# Reshaping a minibinder against a STAS/SEC14 domain-containing protein

A phenylalanine on one of the target's helices was the most distinctive residue of this binding site, surrounded in the starting model by aromatic side chains from the binder. The target was a STAS/SEC14 domain-containing protein from Hyphomicrobiales, and the binder was a three-helix miniprotein of 70 residues. All structures and binding outcomes described here were computed, not measured.

Target sequence: MTLGPNFDLSSWPIARYQMPAHVPDDMAQASIAEFDALLARNQRFVLVFHGPEMPKDSKHFMKLYRDWFKRTRATQQRLCAGGIRIEPDARRRTSFAVKALSLANKVFLPYPYRVVANDSDALTQARAWLKD

Starting binder: KKKKKIKKLLRKIIKYLEEFFDDDFPAAYFFYSFAVEYLENLENDDDDATEEKLEILAEIAEKFEKYFED

Modelled complex:
């Protein structure tokens, strides 16, 4: 089953997602459908995120993503062994926003979450979570 | 008690996040929805307060307080 243009599953069970810079309102549901298709595979995975944490000027997508997350939280807890964001820019990795996000993720996400500098670190972490 | 303290911290964090949407902290919208959900679950006795969550939420609130200082 094809998830859509933003997912790369060539390294499954590592699922790579490219967060778009912007999601037009009329594309928001299609973008969420990619995440529904991911969970429908009913297989354990690690998410590796590329790009911004969230798209800008995309309030409809943000609402649907939040609603999707709430609707699927238990399924994500069962299937997702962890989430990783690759952020190569050291200034962004140490920013107030990323530090606050890291703290909030410890309280709110149904899986462990890390921000790393590069793909090699992402693969190392992903393999560790998948062995658990 | 921990639950009462956590609820108070969540209300403060929610208020900060409402002032903070989009431009400098695009993930704030996401945190807002999770904070509101956790607060609702605690008010309905559908979730638990832990010392770890209290400590983390206190640190988050402190970071917002510093950020909004002149």
């Amino acid at each position: 089953m094809t998830l859509g243009p933003n997912f790369d599953l060539s390294s499954w069970p590592i699922a790579r997602y490219q967060m778009p810079a912007h999601v037009p309102d009329d594309m928001a549901q299609a973008s969420i459908a990619e995440f529904d298709a991911l969970l429908a595979r009913n297989q354990r995975f690690v998410l590796v995120f590329h790009g911004p944490e969230m798209p800008k000027d995309s309030k409809h997508f943000m609402k649907l993503y939040r609603d999707w997350f709430k609707r699927t939280r238990a399924t994500q807890q069962r299937l997702c062994a962890g989430g990783i964001r690759i952020e190569p820019d050291a200034r962004r990795r140490t920013s107030f926003a990323v530090k606050a996000l890291s703290l909030a993720n410890k309280v709110f996400l149904p899986y462990p979450y890390r921000v790393v500098a590069n793909d090699s670190d992402a693969l190392t972490q992903a393999r560790a979570w998948l062995k658990d | 008690k921990k639950k009462k303290k956590i609820k108070k911290l969540l209300r403060k964090i929610i208020k900060y996040l409402e002032e903070f949407f989009d431009d400098d902290f695009p993930a704030a919208y996401f945190f807002y929805s999770f904070a509101v959900e956790y607060l609702e679950n605690l008010e309905n006795d559908d979730d638990d307060a832990t010392e770890e969550k209290l400590e983390i939420l206190a640190e988050i609130a402190e970071k917002f307080e510093k950020y909004f200082e002149d």

The phenylalanine was target F96, part of a largely nonpolar stretch running to F108. Binder helix 3 lay along this stretch, while helix 2 reached across to target M54 and the helix bearing Y65, R66, F69 and K70. Each trial mutated the running best, initially the starting binder, and was compared with it.

## Trial 1: K63L

Binder K63, in helix 3, lay against target F96 and L103. In our computational screen, K63L was predicted to strengthen binding, and it was carried forward. The leucine kept both partners and also reached target K99. A compact hydrocarbon side chain probably suited this nonpolar patch better than a lysine carrying its charge toward K99.

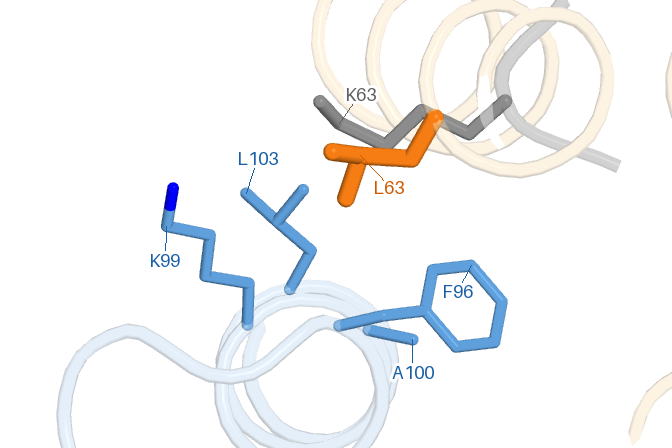
Binder K63L beside target F96, K99, A100 and L103, with the old side chain gray, the new one orange and target residues blue. Only one of the repeated predictions is pictured each time, with dashes for its possible hydrogen bonds; the text follows the consensus of the predictions, so the two can differ.

## Trial 2: F34M

Binder F34, in helix 2, touched target R66, F69 and F108. For F34M, the computed verdict on binding was neutral, and the running best stood. Methionine retained F69 and F108 but not R66. Elsewhere, binder F31 gained target N105 and binder F30 lost R66. A flexible nonpolar chain could apparently stand in for the ring.

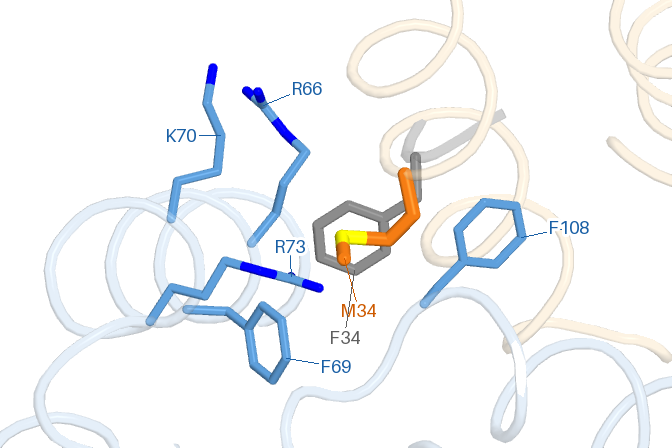
Binder F34M among target R66, F69, K70, R73 and F108.

## Trial 3: F34Y, L63W and F64W

Three binder side chains were enlarged together: F34, against target R66, F69 and F108; L63, against F96, K99 and L103; and F64, against F96. Predicted binding was far weaker than in the running best, and the variant was dropped. It could not be placed reliably on the target. Neighboring tryptophans may have crowded F96, or the tyrosine hydroxyl may have fitted poorly, but the effects could not be separated.

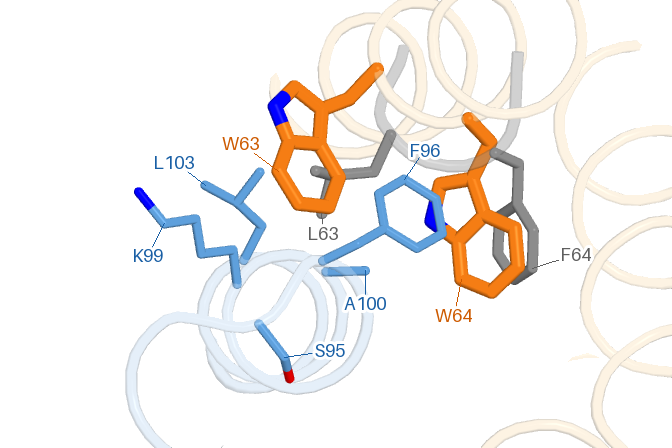
Binder L63W and F64W near target S95, F96, K99, A100 and L103.

## Trial 4: D24G, F34M and I60L

Binder D24, in the loop before helix 2, formed a salt bridge with target K56. Binder F34 again touched R66, F69 and F108, and I60, in helix 3, met L103. With D24G, F34M and I60L, the predicted affinity rose, and all three were kept.

G24 made no lasting contact, M34 met target F69, K70 and F108, and L60 spanned A100, L103 and A104. Binder F30 also gained F69, and F31 gained N105. Since F34M alone had been neutral, leucine's broader reach or glycine's backbone freedom may have helped, although neither was tested separately.

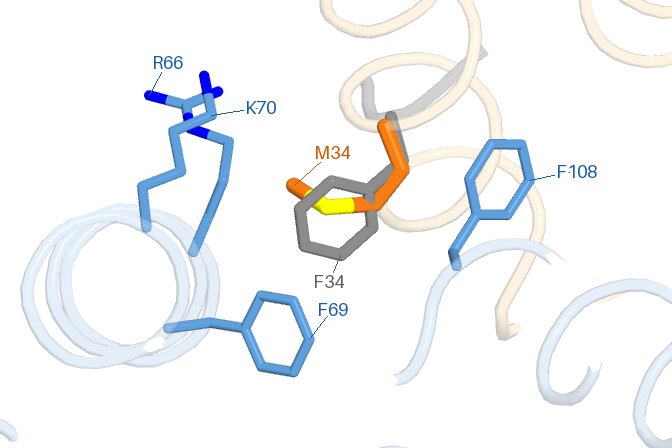
Binder F34M with target R66, F69, K70 and F108.

## Trial 5: Y67K

Binder Y67, near the end of helix 3, rested on target F96. The screen predicted that Y67K would strengthen binding, and it joined the running best. Lysine still touched F96, while binder A27 gained target M54 and binder E37 lost its salt bridge to K70. Lysine can offer a ring both its hydrocarbon stem and its positive charge, but the contacts did not clearly explain the gain.

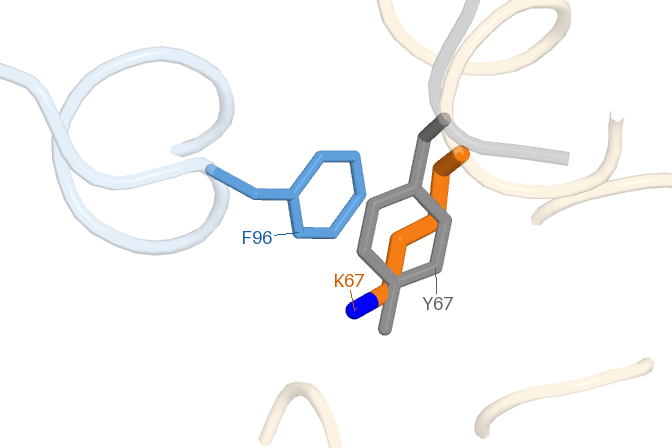
Binder Y67K next to target F96.

## Trial 6: E37D

Binder E37, in helix 2, lay against target K70. The predicted verdict on E37D was neutral, so it was set aside. The shorter aspartate only grazed R66 and K70. Binder S33 lost its hydrogen bond to K70, M34 shifted from K70 to R66, and F30 lost R66. Either acid seemed acceptable beside these basic target residues.

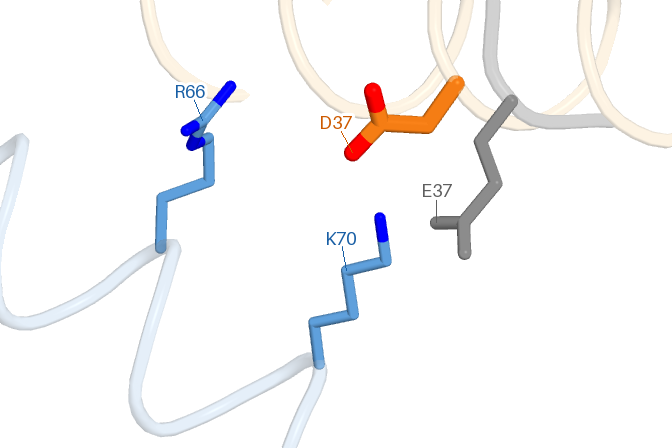
Binder E37D facing target R66 and K70.

## Trial 7: A27V, F30Y and E37D

In binder helix 2, A27 touched target M54, F30 sat among M54, Y65, R66 and F69, and E37 met K70. In the variant carrying A27V, F30Y and E37D, modelled binding was much weaker than in the running best, which was retained. V27 kept M54 and D37 formed a salt bridge with K70, but Y30 lost R66 and F69. With E37D neutral alone, the added bulk at 27 or 30 was the likelier cause.

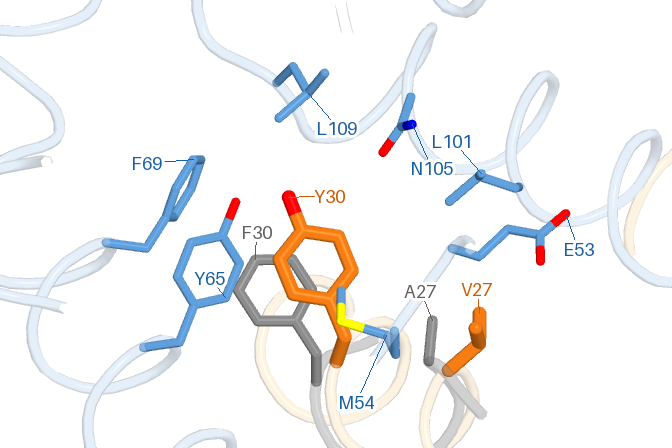
Binder F30Y and A27V amid target E53, M54, Y65, F69, L101, N105 and L109.

## Trial 8: F64L

Binder F64, in helix 3, contacted target F96. With F64L, the computed affinity stayed about where it was, and the mutation was not adopted. Leucine preserved the contact, and binder Y29 gained target M62 and a hydrogen bond to R66. Covering F96 from this position apparently did not require a ring.

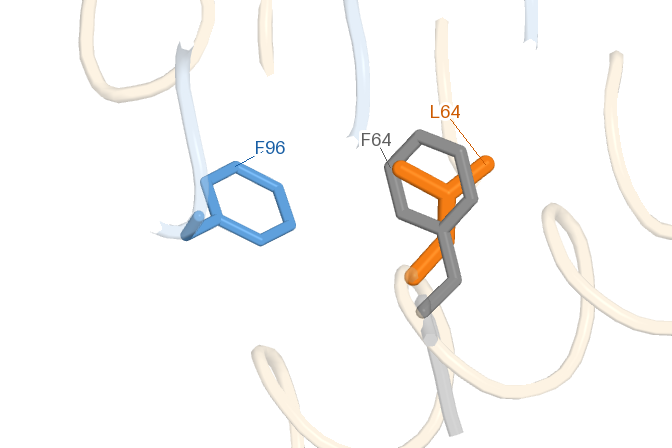
Binder F64L against target F96.

## Trial 9: A27G, F30M and E37D

Binder A27, F30 and E37 were mutated again, starting from their contacts with target M54, the pocket around Y65 and F69, and K70, respectively. The combination was predicted to weaken binding greatly and was discarded. G27 made a backbone hydrogen bond to target E53 but lost M54, M30 retained only Y65, and D37 stayed near K70. Methionine may have filled the pocket poorly, and glycine may have loosened the start of the helix.

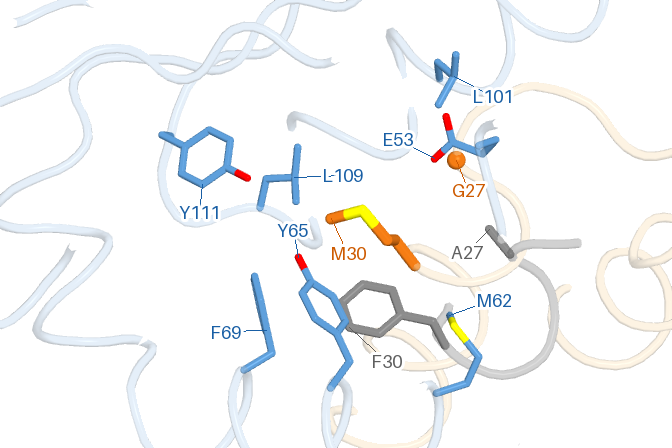
Binder F30M and A27G with target E53, M62, Y65, F69, L101, L109 and Y111.

## Trial 10: A27V, A35V and L57E

Binder A27 and A35, in helix 2, touched target M54 and F108, respectively, and L57, in helix 3, touched V107. For A27V, A35V and L57E together, the computed verdict was strongly unfavorable, and none was kept. No dependable model of the complex emerged. The branched valines may have crowded spaces suited to alanine, or glutamate may have put charge against nonpolar V107.

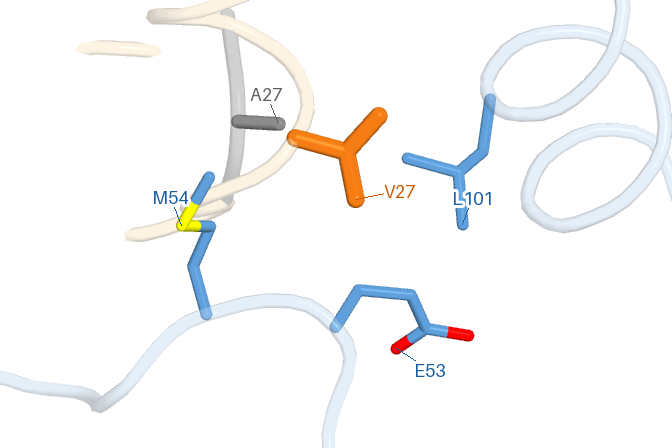
Binder A27V, laid onto the earlier design's pose, beside target E53, M54 and L101.

## Trial 11: F30Y

Binder F30, enclosed by target M54, Y65, R66 and F69, was now mutated alone. In the F30Y variant, predicted binding was far weaker than in the running best, so phenylalanine stayed. Tyrosine again lost R66 and F69, while binder A27 lost M54 and F31 lost N105. The pocket probably lacked room or a partner for the hydroxyl. This mutation could by itself have accounted for the result of trial 7.

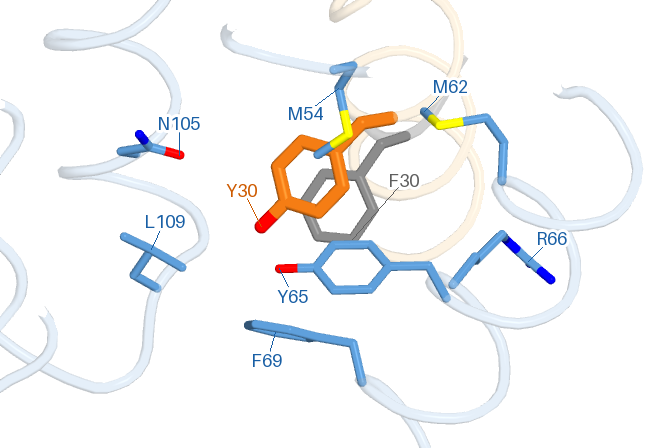
Binder F30Y among target M54, M62, Y65, R66, F69, N105 and L109.

## Trial 12: I13V, E37D and F64L

Binder I13, in helix 1, had no steady contact with the target, whereas E37 touched K70 and F64 touched F96. With I13V, E37D and F64L, the modelled affinity rose, and the set was carried forward.

V13 remained out of contact, D37 formed a salt bridge with K70, and L64 kept F96. Binder L10 and F31 reached target F108, and Y29 hydrogen-bonded to R66. Because E37D and F64L had each been neutral, the gain may have come from I13V resettling the helices or from the mutations acting together.

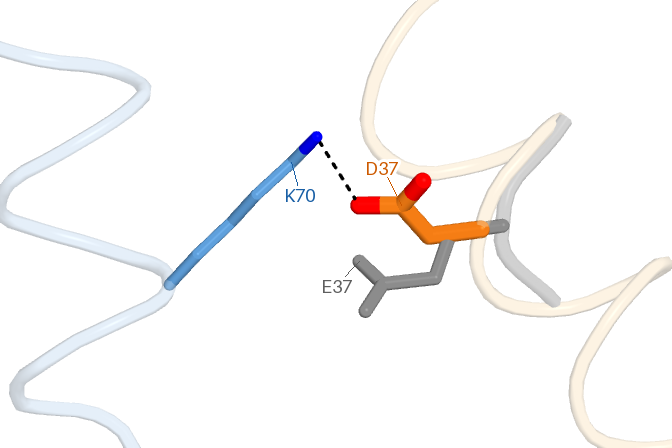
Binder E37D beside target K70.

## Trial 13: F25E and E69K

Binder F25, in the loop before helix 2, lay on target A100 and L101, while binder E69, in helix 3, made no stable contact. The screen predicted that F25E with E69K would strengthen binding, and both were retained. E25 kept only L101, and K69 stayed clear of the target. However, binder F20 gained A97 and L101, and P26 gained K56. Removing the loop's ring may have let F20 settle closer, although a contribution from E69K could not be excluded.

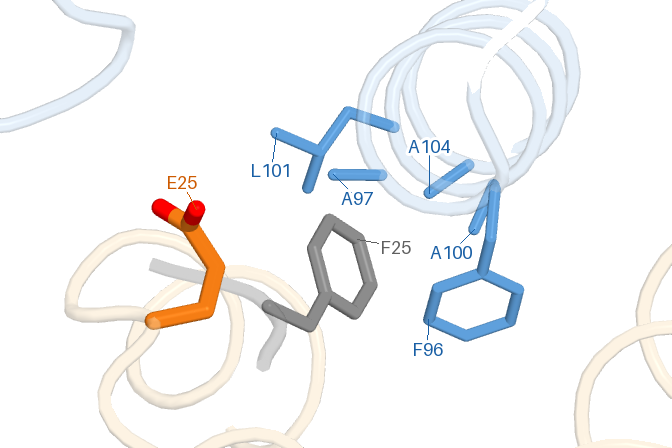
Binder F25E near target F96, A97, A100, L101 and A104.

## Trial 14: L10Q, E25K and E59M

Binder L10, in helix 1, touched target F108; E25, in the loop, touched L101; and E59, in helix 3, touched L103. The predicted verdict on L10Q, E25K and E59M was strongly unfavorable, and the running best stood. The variant's position on the target was too uncertain to assign contacts. Glutamine may have disturbed nonpolar packing, and losing both acids may have been costly near a lysine-rich site.

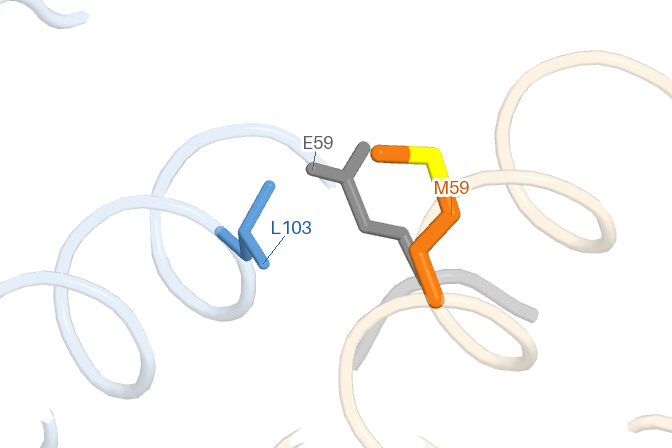
Binder E59M next to target L103.

## Trial 15: A27V, A28M and D47V

Binder A27 now sat among target E53, M54 and L101. Neither its neighbor A28 nor D47, in the loop before helix 3, steadily touched the target. With A27V, A28M and D47V, computed binding was much weaker than in the running best, and the variant was dropped. V27 kept only E53, M28 reached F96, and V47 brushed R73. Binder F20 lost F96, A97 and L101, suggesting that the extra bulk displaced it.

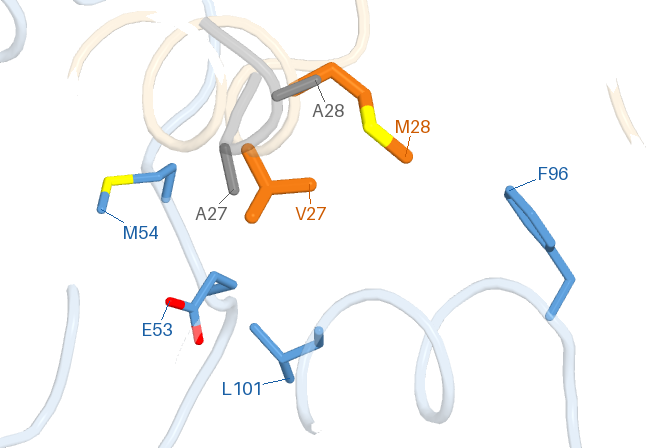
Binder A27V and A28M with target E53, M54, F96 and L101.

## Trial 16: S33F

Binder S33, in helix 2, touched target R66. With S33F, the predicted affinity was essentially unchanged, and serine was retained. The ring also met R66, while binder M34 lost K70. The position seemed to have room for bulk without rewarding it.

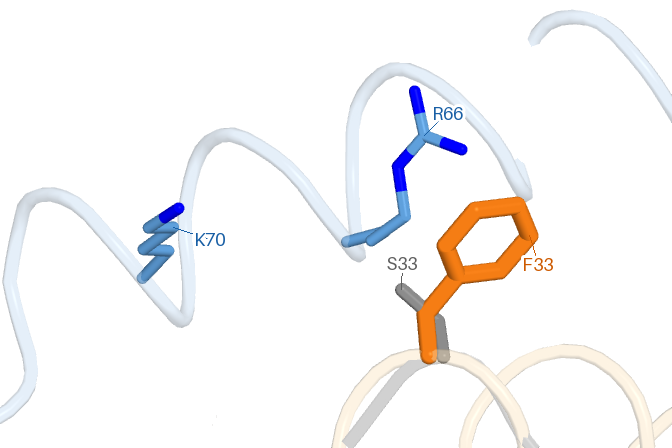
Binder S33F beside target R66 and K70.

## What the target wants from a binder

The best design came from trial 13. It carried I13V, D24G, F25E, F34M, E37D, I60L, K63L, F64L, Y67K and E69K, and was predicted to bind far better than the start, with a confidently modelled interface.

Final binder: KKKKKIKKLLRKVIKYLEEFFDDGEPAAYFFYSMAVDYLENLENDDDDATEEKLEILAELAELLEKKFKD

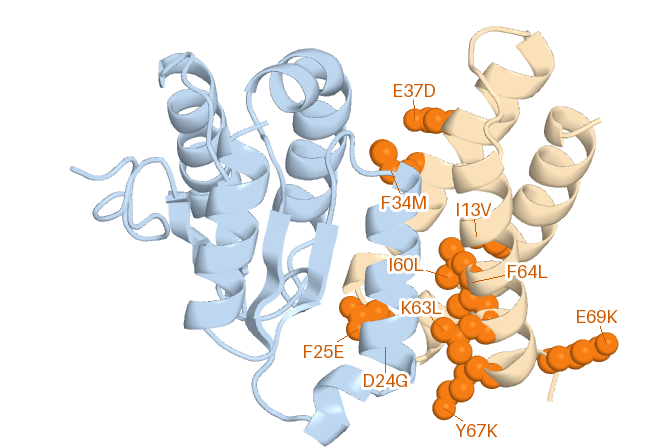
The whole final complex, with the target pale blue, the binder pale orange and side chains that differ from the start as orange spheres.

The predictions favored moderately sized nonpolar side chains along the target's F96 to F108 stretch. Binder leucines at 57, 60, 63 and 64 covered it, with F20, K67 and F68 also surrounding F96 and F31 spanning L101 to F108. Leucine at 63 and lysine at 67 each improved predicted binding alone.

In binder helix 2, the clearest preference was for phenylalanine at 30, in the pocket formed by target M54, Y65, R66 and F69. Position 34 accepted phenylalanine or methionine, 37 accepted either acid opposite target K70, and 33 tolerated serine or phenylalanine.

The predictions argued most directly against tyrosine at binder position 30. They also favored keeping alanine at 27 and avoiding tryptophans at 63 and 64, added bulk at 28 and 35, and polar replacements at 10 and 57, although those mutations were tested only in combinations.